The target is a WGR domain-containing protein from Pseudomonadota (predicted DNA-binding domain in MolR).

Target sequence: MRRFELIEGNSSKFWEVEQAASDLNIRWGRIGTAGQSQTKPCADAAKASAAPTRLVAEKTGKGYAEKSVSRRARRSAHRRRNPRR

Starting antibody Fv, numbered sequentially along each chain: VH: EVQLQESGPSLVKPSQTLSLTCSVTGDSITSGRWSWIRKFPGNKLEYMGYILYAGGTGYHPSLKSRISITRDTSKNQYYLQLNSVTTEDTATYYCASPSLEVWGAGTTVTVSS VL: DIVLTQSPATLSVTPGDSVSLSCRASQSLHDVLHWYQQKSHESPRLLIKYASELLSGIPSRFSGSGSGTDFTLSINSVETEDFGMYFCQQNVHPIYTFGGGTKLEIK

In silico complex, binder last:
Amino acid sequence: MRRFELIEGNSSKFWEVEQAASDLNIRWGRIGTAGQSQTKPCADAAKASAAPTRLVAEKTGKGYAEKSVSRRARRSAHRRRNPRR
Amino acid sequence: EVQLQESGPSLVKPSQTLSLTCSVTGDSITSGRWSWIRKFPGNKLEYMGYILYAGGTGYHPSLKSRISITRDTSKNQYYLQLNSVTTEDTATYYCASPSLEVWGAGTTVTVSS
Amino acid sequence: DIVLTQSPATLSVTPGDSVSLSCRASQSLHDVLHWYQQKSHESPRLLIKYASELLSGIPSRFSGSGSGTDFTLSINSVETEDFGMYFCQQNVHPIYTFGGGTKLEIK
């Protein structure tokens, strides 16, 4: 999963893309929210692997910066929401 | 219409710091990523690095120890600083808009004793 | 590092000839490869983005093709104003790279 963020004045947005087999899972919205999501099927895994390349280039040209995001980062946000100590 | 113009010295001595200004009109540097590129004698281009509105930067690995890119959004300008120059830094320096769509006119900097 | 290798280094032609310039990448770029023209004493000018998308105002004699690692810039019937340097460029990686260039010169 790759995550990109744009902070511009009062605006703070994210964009994420993840390949799952032959599908692309895309998520976007305001930083700190669940945002919106879309799953785009591709013809095969090779096409799903290649398809984010152009989207990423477009986002980075607009000023989005890639963040180091792992599955642990998402799990850490979920754990912080839990009302346990 | 976006226009970019580089300004700064044309001659710098070895070991000194090269400082250049990019002045942008027709668009705001508060969005997108803004770049510095140089062209060496012999027609080789090198992407030096970029700056984002929030101040985030990225630099070519070979320059990372001596390059700094900064900006002043109130003047709609961004800057290149290259420390400890040698004659190998002799080049034409360009600034460029997001996705390198529009380039400045370029400024030739000679590093010589 | 993504390396872009352009060939030939120099291409000598007569106006009216049709030519192809090659750019090869050390790893797949999909279609994220752009072409620039630089004439003497001018700034680089973006001709083609994303391998094949011709910018507004660029003559239709220019075209681009390819994907992955092999890309071609074609000029159908070279005109005298077309002589100069041609560079390919990738922005798959945040630190962009350029090819070494092809010089298009009059024979």

All structures and binding outcomes here are computed predictions, not measurements.

## Design 1

VH Gly32Ser, VH Tyr53Leu and VL Asp31Gln alter three contacts: the glycine's backbone hydrogen bond to target Lys62, the tyrosine's packing on target Glu8, and the aspartate's salt bridge to target Arg54. The predicted binding outlook is strongly negative, so the starting design remains the reference. No convincing pose emerges. Losing the charge opposite the arginine could matter, but the three effects cannot be separated.

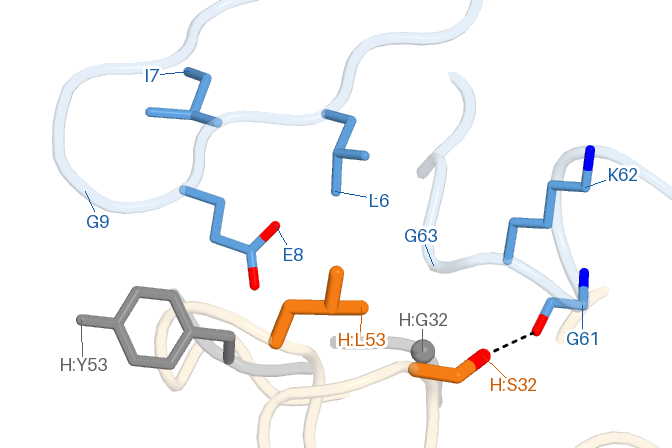
VH Tyr53Leu and Gly32Ser near target Glu8 and Lys62, with old side chains gray, new ones orange and target residues blue. These views use one predicted model apiece and draw its polar contacts as dashes; the description keeps to bonds found in a majority of the models.

## Design 2

VH Ser31Tyr and VL Leu29Ile change residues that graze target Glu8 and Thr53, respectively, while VL Tyr50Pro replaces a ring resting on target Arg54. This variant is predicted to bind far worse and has no reliable placement. Proline is a plausible culprit, since it removes the aromatic surface and constrains the CDR-L2 backbone.

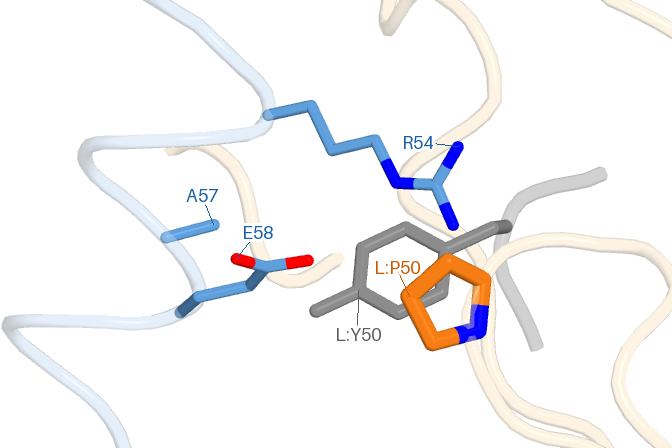
VL Tyr50Pro with target Arg54, Ala57 and Glu58.

## Design 3

VH Gly32Ala adds a methyl group at the hydrogen bond to target Lys62. VL Val32Ile enlarges a residue lying against target Thr53, Arg54 and Ala57, and VL Glu53Thr removes a second salt bridge to that arginine. With these mutations, binding is expected to weaken sharply. The complex is too uncertain to read, though crowding and lost charge pairing are both possible.

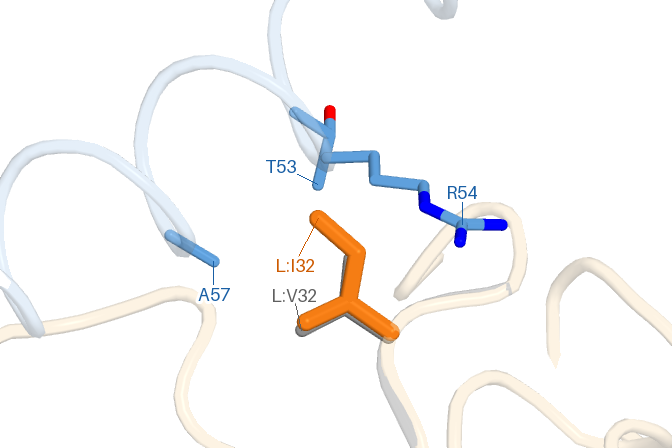
VL Val32Ile, laid onto the reference pose, with target Thr53, Arg54 and Ala57.

## Design 4

VH Ser31Lys puts a positive charge at the light contact with target Glu8, and VL His30Met replaces a ring packed against target Ala50 and Thr53. The computed outlook is much poorer, with no dependable pose. Whatever attraction lysine offers the glutamate apparently fails to offset its length or the loss of the histidine.

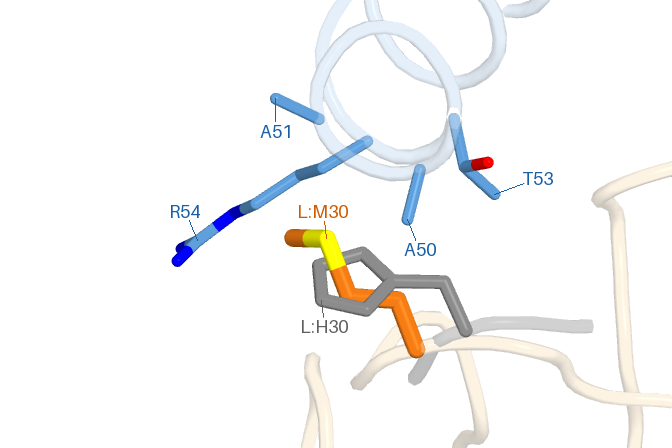
VL His30Met beside target Ala50, Thr53 and Arg54.

## Design 5

VH Ser31Asn and VH Arg33Ser both fall in CDR-H1, where the serine brushes target Glu8 and the arginine skims target Thr60, Gly61 and Gly63. The variant is predicted to bind much worse and finds no settled position. Such faint contacts hardly explain this; perhaps one of these residues supports the loop's shape.

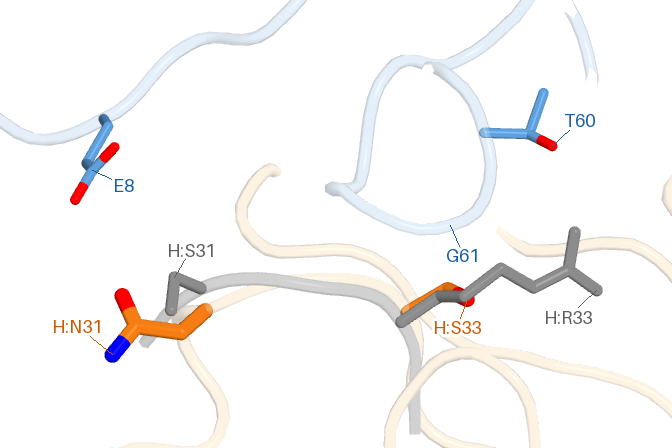
VH Arg33Ser and Ser31Asn with target Glu8, Thr60 and Gly61.

## Design 6

VH Gly32Val places a branched side chain at the hydrogen bond to target Lys62. With it come VH Leu52Met, at a slight contact with target Gly63 and Ala65, and VH Pro98Ser, at another with target Gly61. Modelled binding falls steeply, again without a credible pose. Serine, alanine and valine at VH 32 have all accompanied large losses, suggesting that this backbone needs glycine's compactness or flexibility, although none is tested alone.

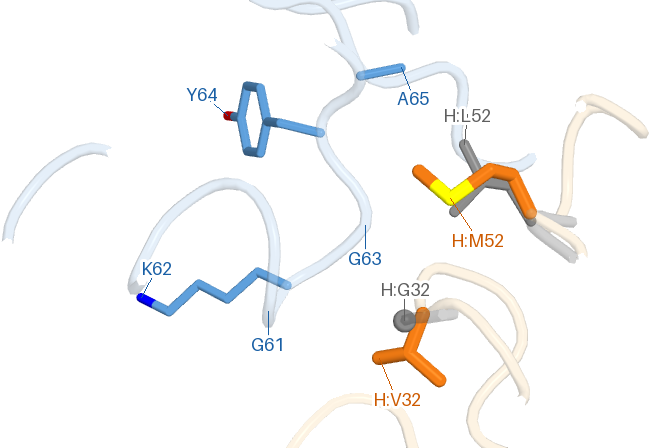
VH Gly32Val and Leu52Met beside target Gly61 to Ala65.

## Design 7

VH Gly56Tyr adds a ring where there is no stable target contact. VL Asp31Glu lengthens an acid paired with target Arg54, and VL Tyr50Trp enlarges the ring lying on it. The predicted outlook is positive, and this design becomes the reference.

VL Glu31 keeps the salt bridge and now also packs against the arginine, while VL Trp50 spreads across target Arg54, Ala57 and Glu58. VH Tyr56 just reaches target Ile7, and VH Tyr53 adds contact with target Gly9. Broader coverage of the helix with the charge preserved is a likely explanation, though the credit is shared.

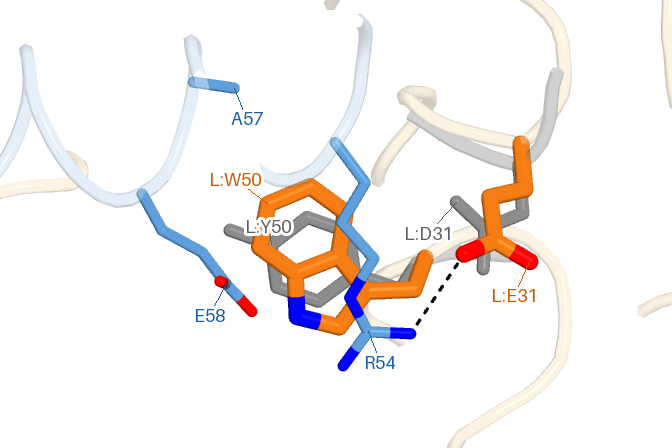
VL Tyr50Trp and Asp31Glu with target Arg54, Ala57 and Glu58.

## Design 8

VH Ser31Gly removes a side chain grazing target Glu8, and VH Tyr53Ile replaces the ring on target Glu8 and Gly9. VL Val32Ile returns, against target Thr53, Arg54 and Ala57. The variant is expected to bind far worse than the new reference and cannot be placed reliably. Like leucine earlier, isoleucine may be a poor substitute for the flat VH tyrosine; crowding at VL 32 is another candidate.

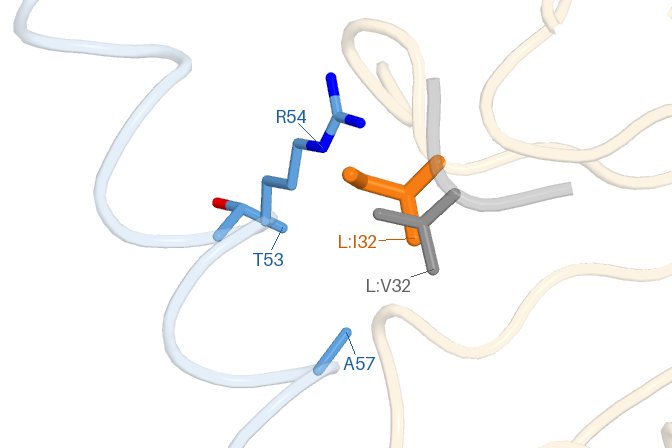
VL Val32Ile with target Thr53, Arg54 and Ala57.

## Design 9

VH Arg33Asp reverses the charge of a residue now packed on target Gly61. VH Tyr53Phe removes the hydroxyl from the ring on target Glu8 and Gly9, and VH Tyr56Lys replaces a marginal contact with target Ile7. With all three, predicted binding weakens greatly and no clear pose remains. The charge reversal is the most drastic change, so we cannot conclude that the hydroxyl is essential.

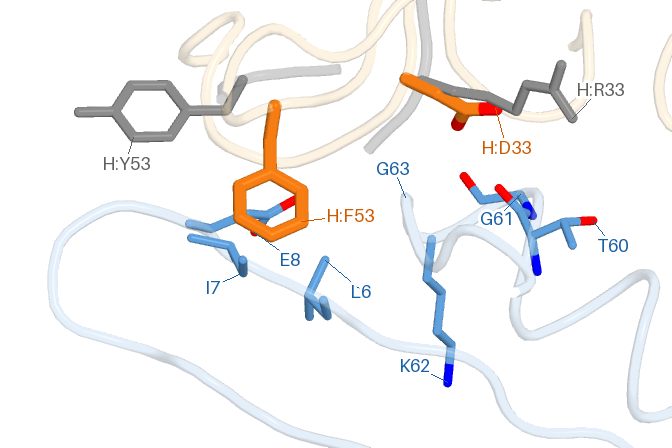
VH Tyr53Phe and Arg33Asp, laid onto the reference pose, near target Glu8 and Gly61.

## Design 10

VH Thr30Ser and VH Pro98Ser change residues in glancing contact with target Glu8 and Gly61, respectively. The computed outlook is favorable, and both mutations enter the reference. Their own contacts stay faint, but neighboring VH Ser31 now packs on target Glu8, so the loops may settle better. Pro98Ser also appears in design 6, where its companions now look the likelier cause of the loss.

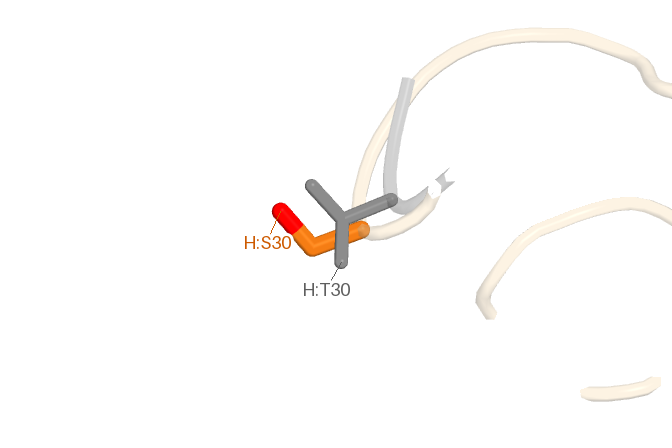
VH Thr30Ser, with no target residue close enough to be drawn.

## Design 11

VH Ser98Thr alone adds a methyl group to the CDR-H3 residue brushing target Gly61. This variant is predicted to bind worse, so serine stays. The threonine does pack on that glycine, and VH Tyr53 gains contact with target Ile7, but a backbone hydrogen bond that VH Gly32 makes to target Glu8 in the reference is lost. The added packing may come at the price of a better-placed CDR-H1.

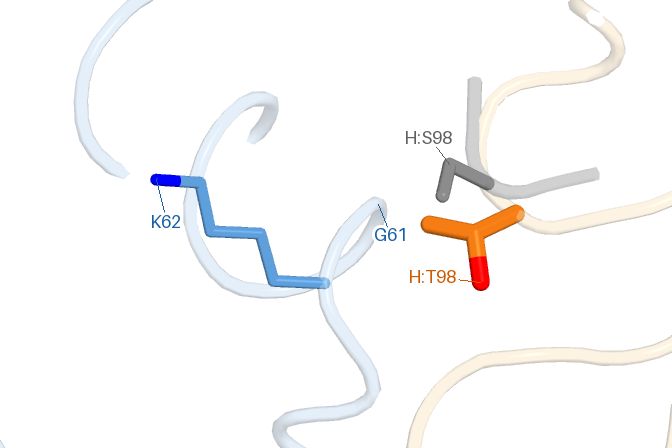
VH Ser98Thr with target Gly61 and Lys62.

## Design 12

VH Leu52Ile moves the branch point of a side chain now resting on target Gly63. With this single mutation, binding is expected to improve, and it joins the reference.

The isoleucine covers both Gly63 and Ala65 of the target loop. Next door, VH Tyr53 gives up target Gly9, packs on target Glu5 and Leu6, and hydrogen-bonds to the Glu5 backbone. Branching close to the backbone seems to fit these small loop residues while seating the tyrosine along the strand.

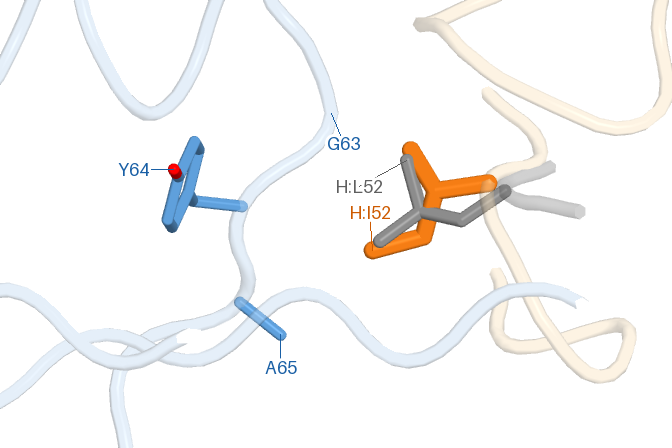
VH Leu52Ile against target Gly63, Tyr64 and Ala65.

## Design 13

VH Ser31Trp replaces the serine packed on target Glu8, and VL Glu53Trp replaces an acid paired with target Arg54. The predicted outlook is strongly negative, and neither is kept.

VH Trp31 reaches target Leu6, Glu8 and Ser11. That glutamate also gains packing from VH Ser30, a backbone hydrogen bond from VH Ala54 and a salt bridge from VH Arg71. VL Trp53, however, only lies against the arginine. Its lost salt bridge may outweigh the additions, although every other replacement of VH Ser31 has also accompanied a large loss.

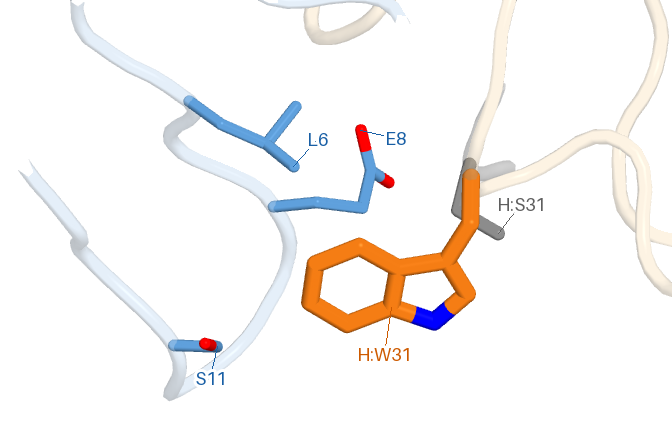
VH Ser31Trp with target Leu6, Glu8 and Ser11.

## Design 14

VL Val32Trp alone puts a bulky ring where valine packs on target Thr53 and Arg54. The variant is predicted to bind far worse, with no trustworthy pose. There is probably too little room against the helix, which would also fit both designs carrying isoleucine here.

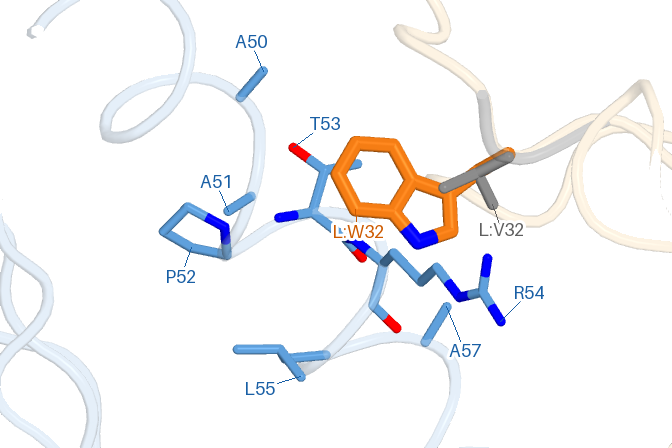
VL Val32Trp, laid onto the reference pose, beside the target helix around Thr53, Arg54 and Ala57.

## Design 15

VH Ser30Thr restores threonine at a faint contact with target Glu8. VL Leu29Ile changes a residue grazing target Thr53, and VL His30Tyr enlarges the ring on target Ala50 and Thr53. Together they are expected to weaken binding greatly, so the reference stands.

The threonine and tyrosine keep their predecessors' contacts, but the isoleucine loses steady contact and VL Glu31 loses its salt bridge to target Arg54. A shift in CDR-L1 may have pulled the acid out of position.

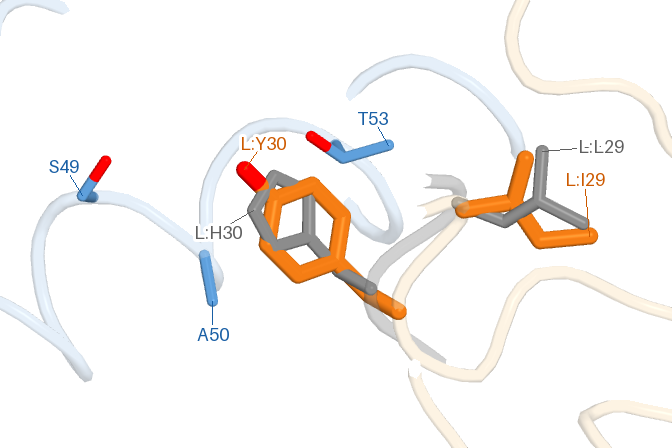
VL His30Tyr and Leu29Ile with target Ser49, Ala50 and Thr53.

## Design 16

VH Ile29Val shortens a residue with no stable target contact. VL Val32Thr puts a polar group of similar size against target Thr53 and Arg54, and VL Asn91Leu changes a residue skimming target Ala57. The computed outlook is positive, and all three are carried forward.

VH Val29 still makes no steady contact, VL Thr32 only brushes target Thr53, Arg54 and Ala57, and VL Leu91 remains marginal. These contacts do not explain the gain, which could arise from packing within the antibody.

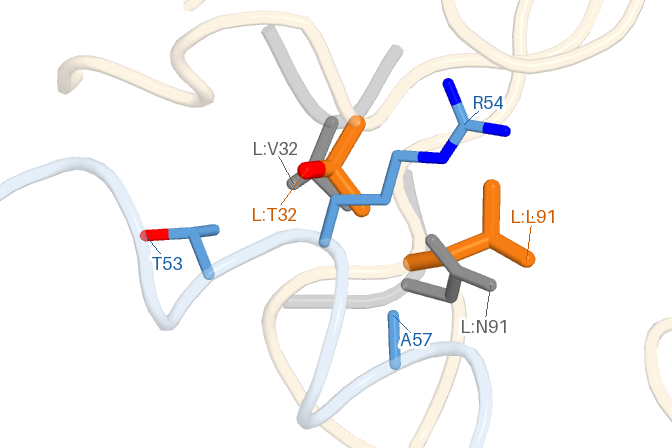
VL Val32Thr and Asn91Leu with target Thr53, Arg54 and Ala57.

## What the predictions favor

Design 16 is the best overall, with a confidently modelled interface and far better predicted binding than the start. It carries VH Ile29Val, Thr30Ser, Leu52Ile, Gly56Tyr and Pro98Ser, plus VL Asp31Glu, Val32Thr, Tyr50Trp and Asn91Leu.

Final sequence: VH: EVQLQESGPSLVKPSQTLSLTCSVTGDSVSSGRWSWIRKFPGNKLEYMGYIIYAGYTGYHPSLKSRISITRDTSKNQYYLQLNSVTTEDTATYYCASSSLEVWGAGTTVTVSS VL: DIVLTQSPATLSVTPGDSVSLSCRASQSLHETLHWYQQKSHESPRLLIKWASELLSGIPSRFSGSGSGTDFTLSINSVETEDFGMYFCQQLVHPIYTFGGGTKLEIK

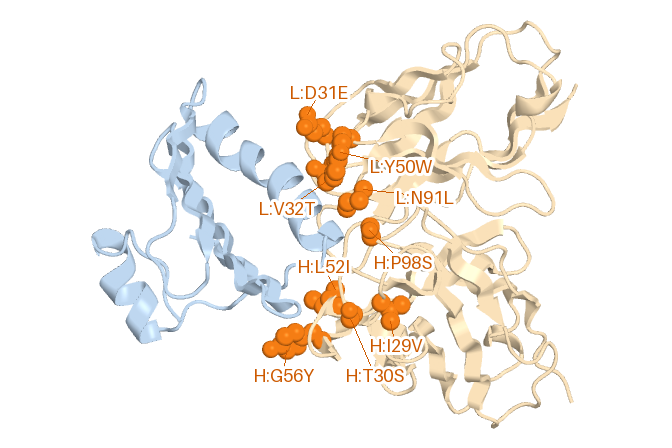
The final complex, with the target pale blue, the binder pale orange and side chains that differ from the start as orange spheres.

On the target helix, the predictions favor surrounding Arg54 with two acids, VL Glu31 and Glu53, and a broad aromatic, VL Trp50, which also covers target Ala57 and Glu58. VL His30 packs on target Ala50 and Thr53, VL Val92 adds to the Thr53 contact, and VL 32 is best kept compact.

On the target strand and loop, they favor small VH Ser31 and Gly32, packing on and hydrogen-bonding to target Glu8, respectively. VH Arg33 rests on target Gly61, and branched VH Ile52 covers target Gly63 and Ala65. VH Tyr53 supplies a polar aromatic that lies along target Glu5, Leu6, Ile7 and Ala65, hydrogen-bonding to the Glu5 backbone and to target Lys67.

Single mutations argue against tryptophan at VL 32 and threonine at VH 98. Combined mutations argue, less directly, against removing either acid, replacing VL His30 or VH Tyr53, or disturbing VH 31 to 33. Extra contacts do not reliably improve predicted binding when they cost an existing salt bridge or backbone hydrogen bond.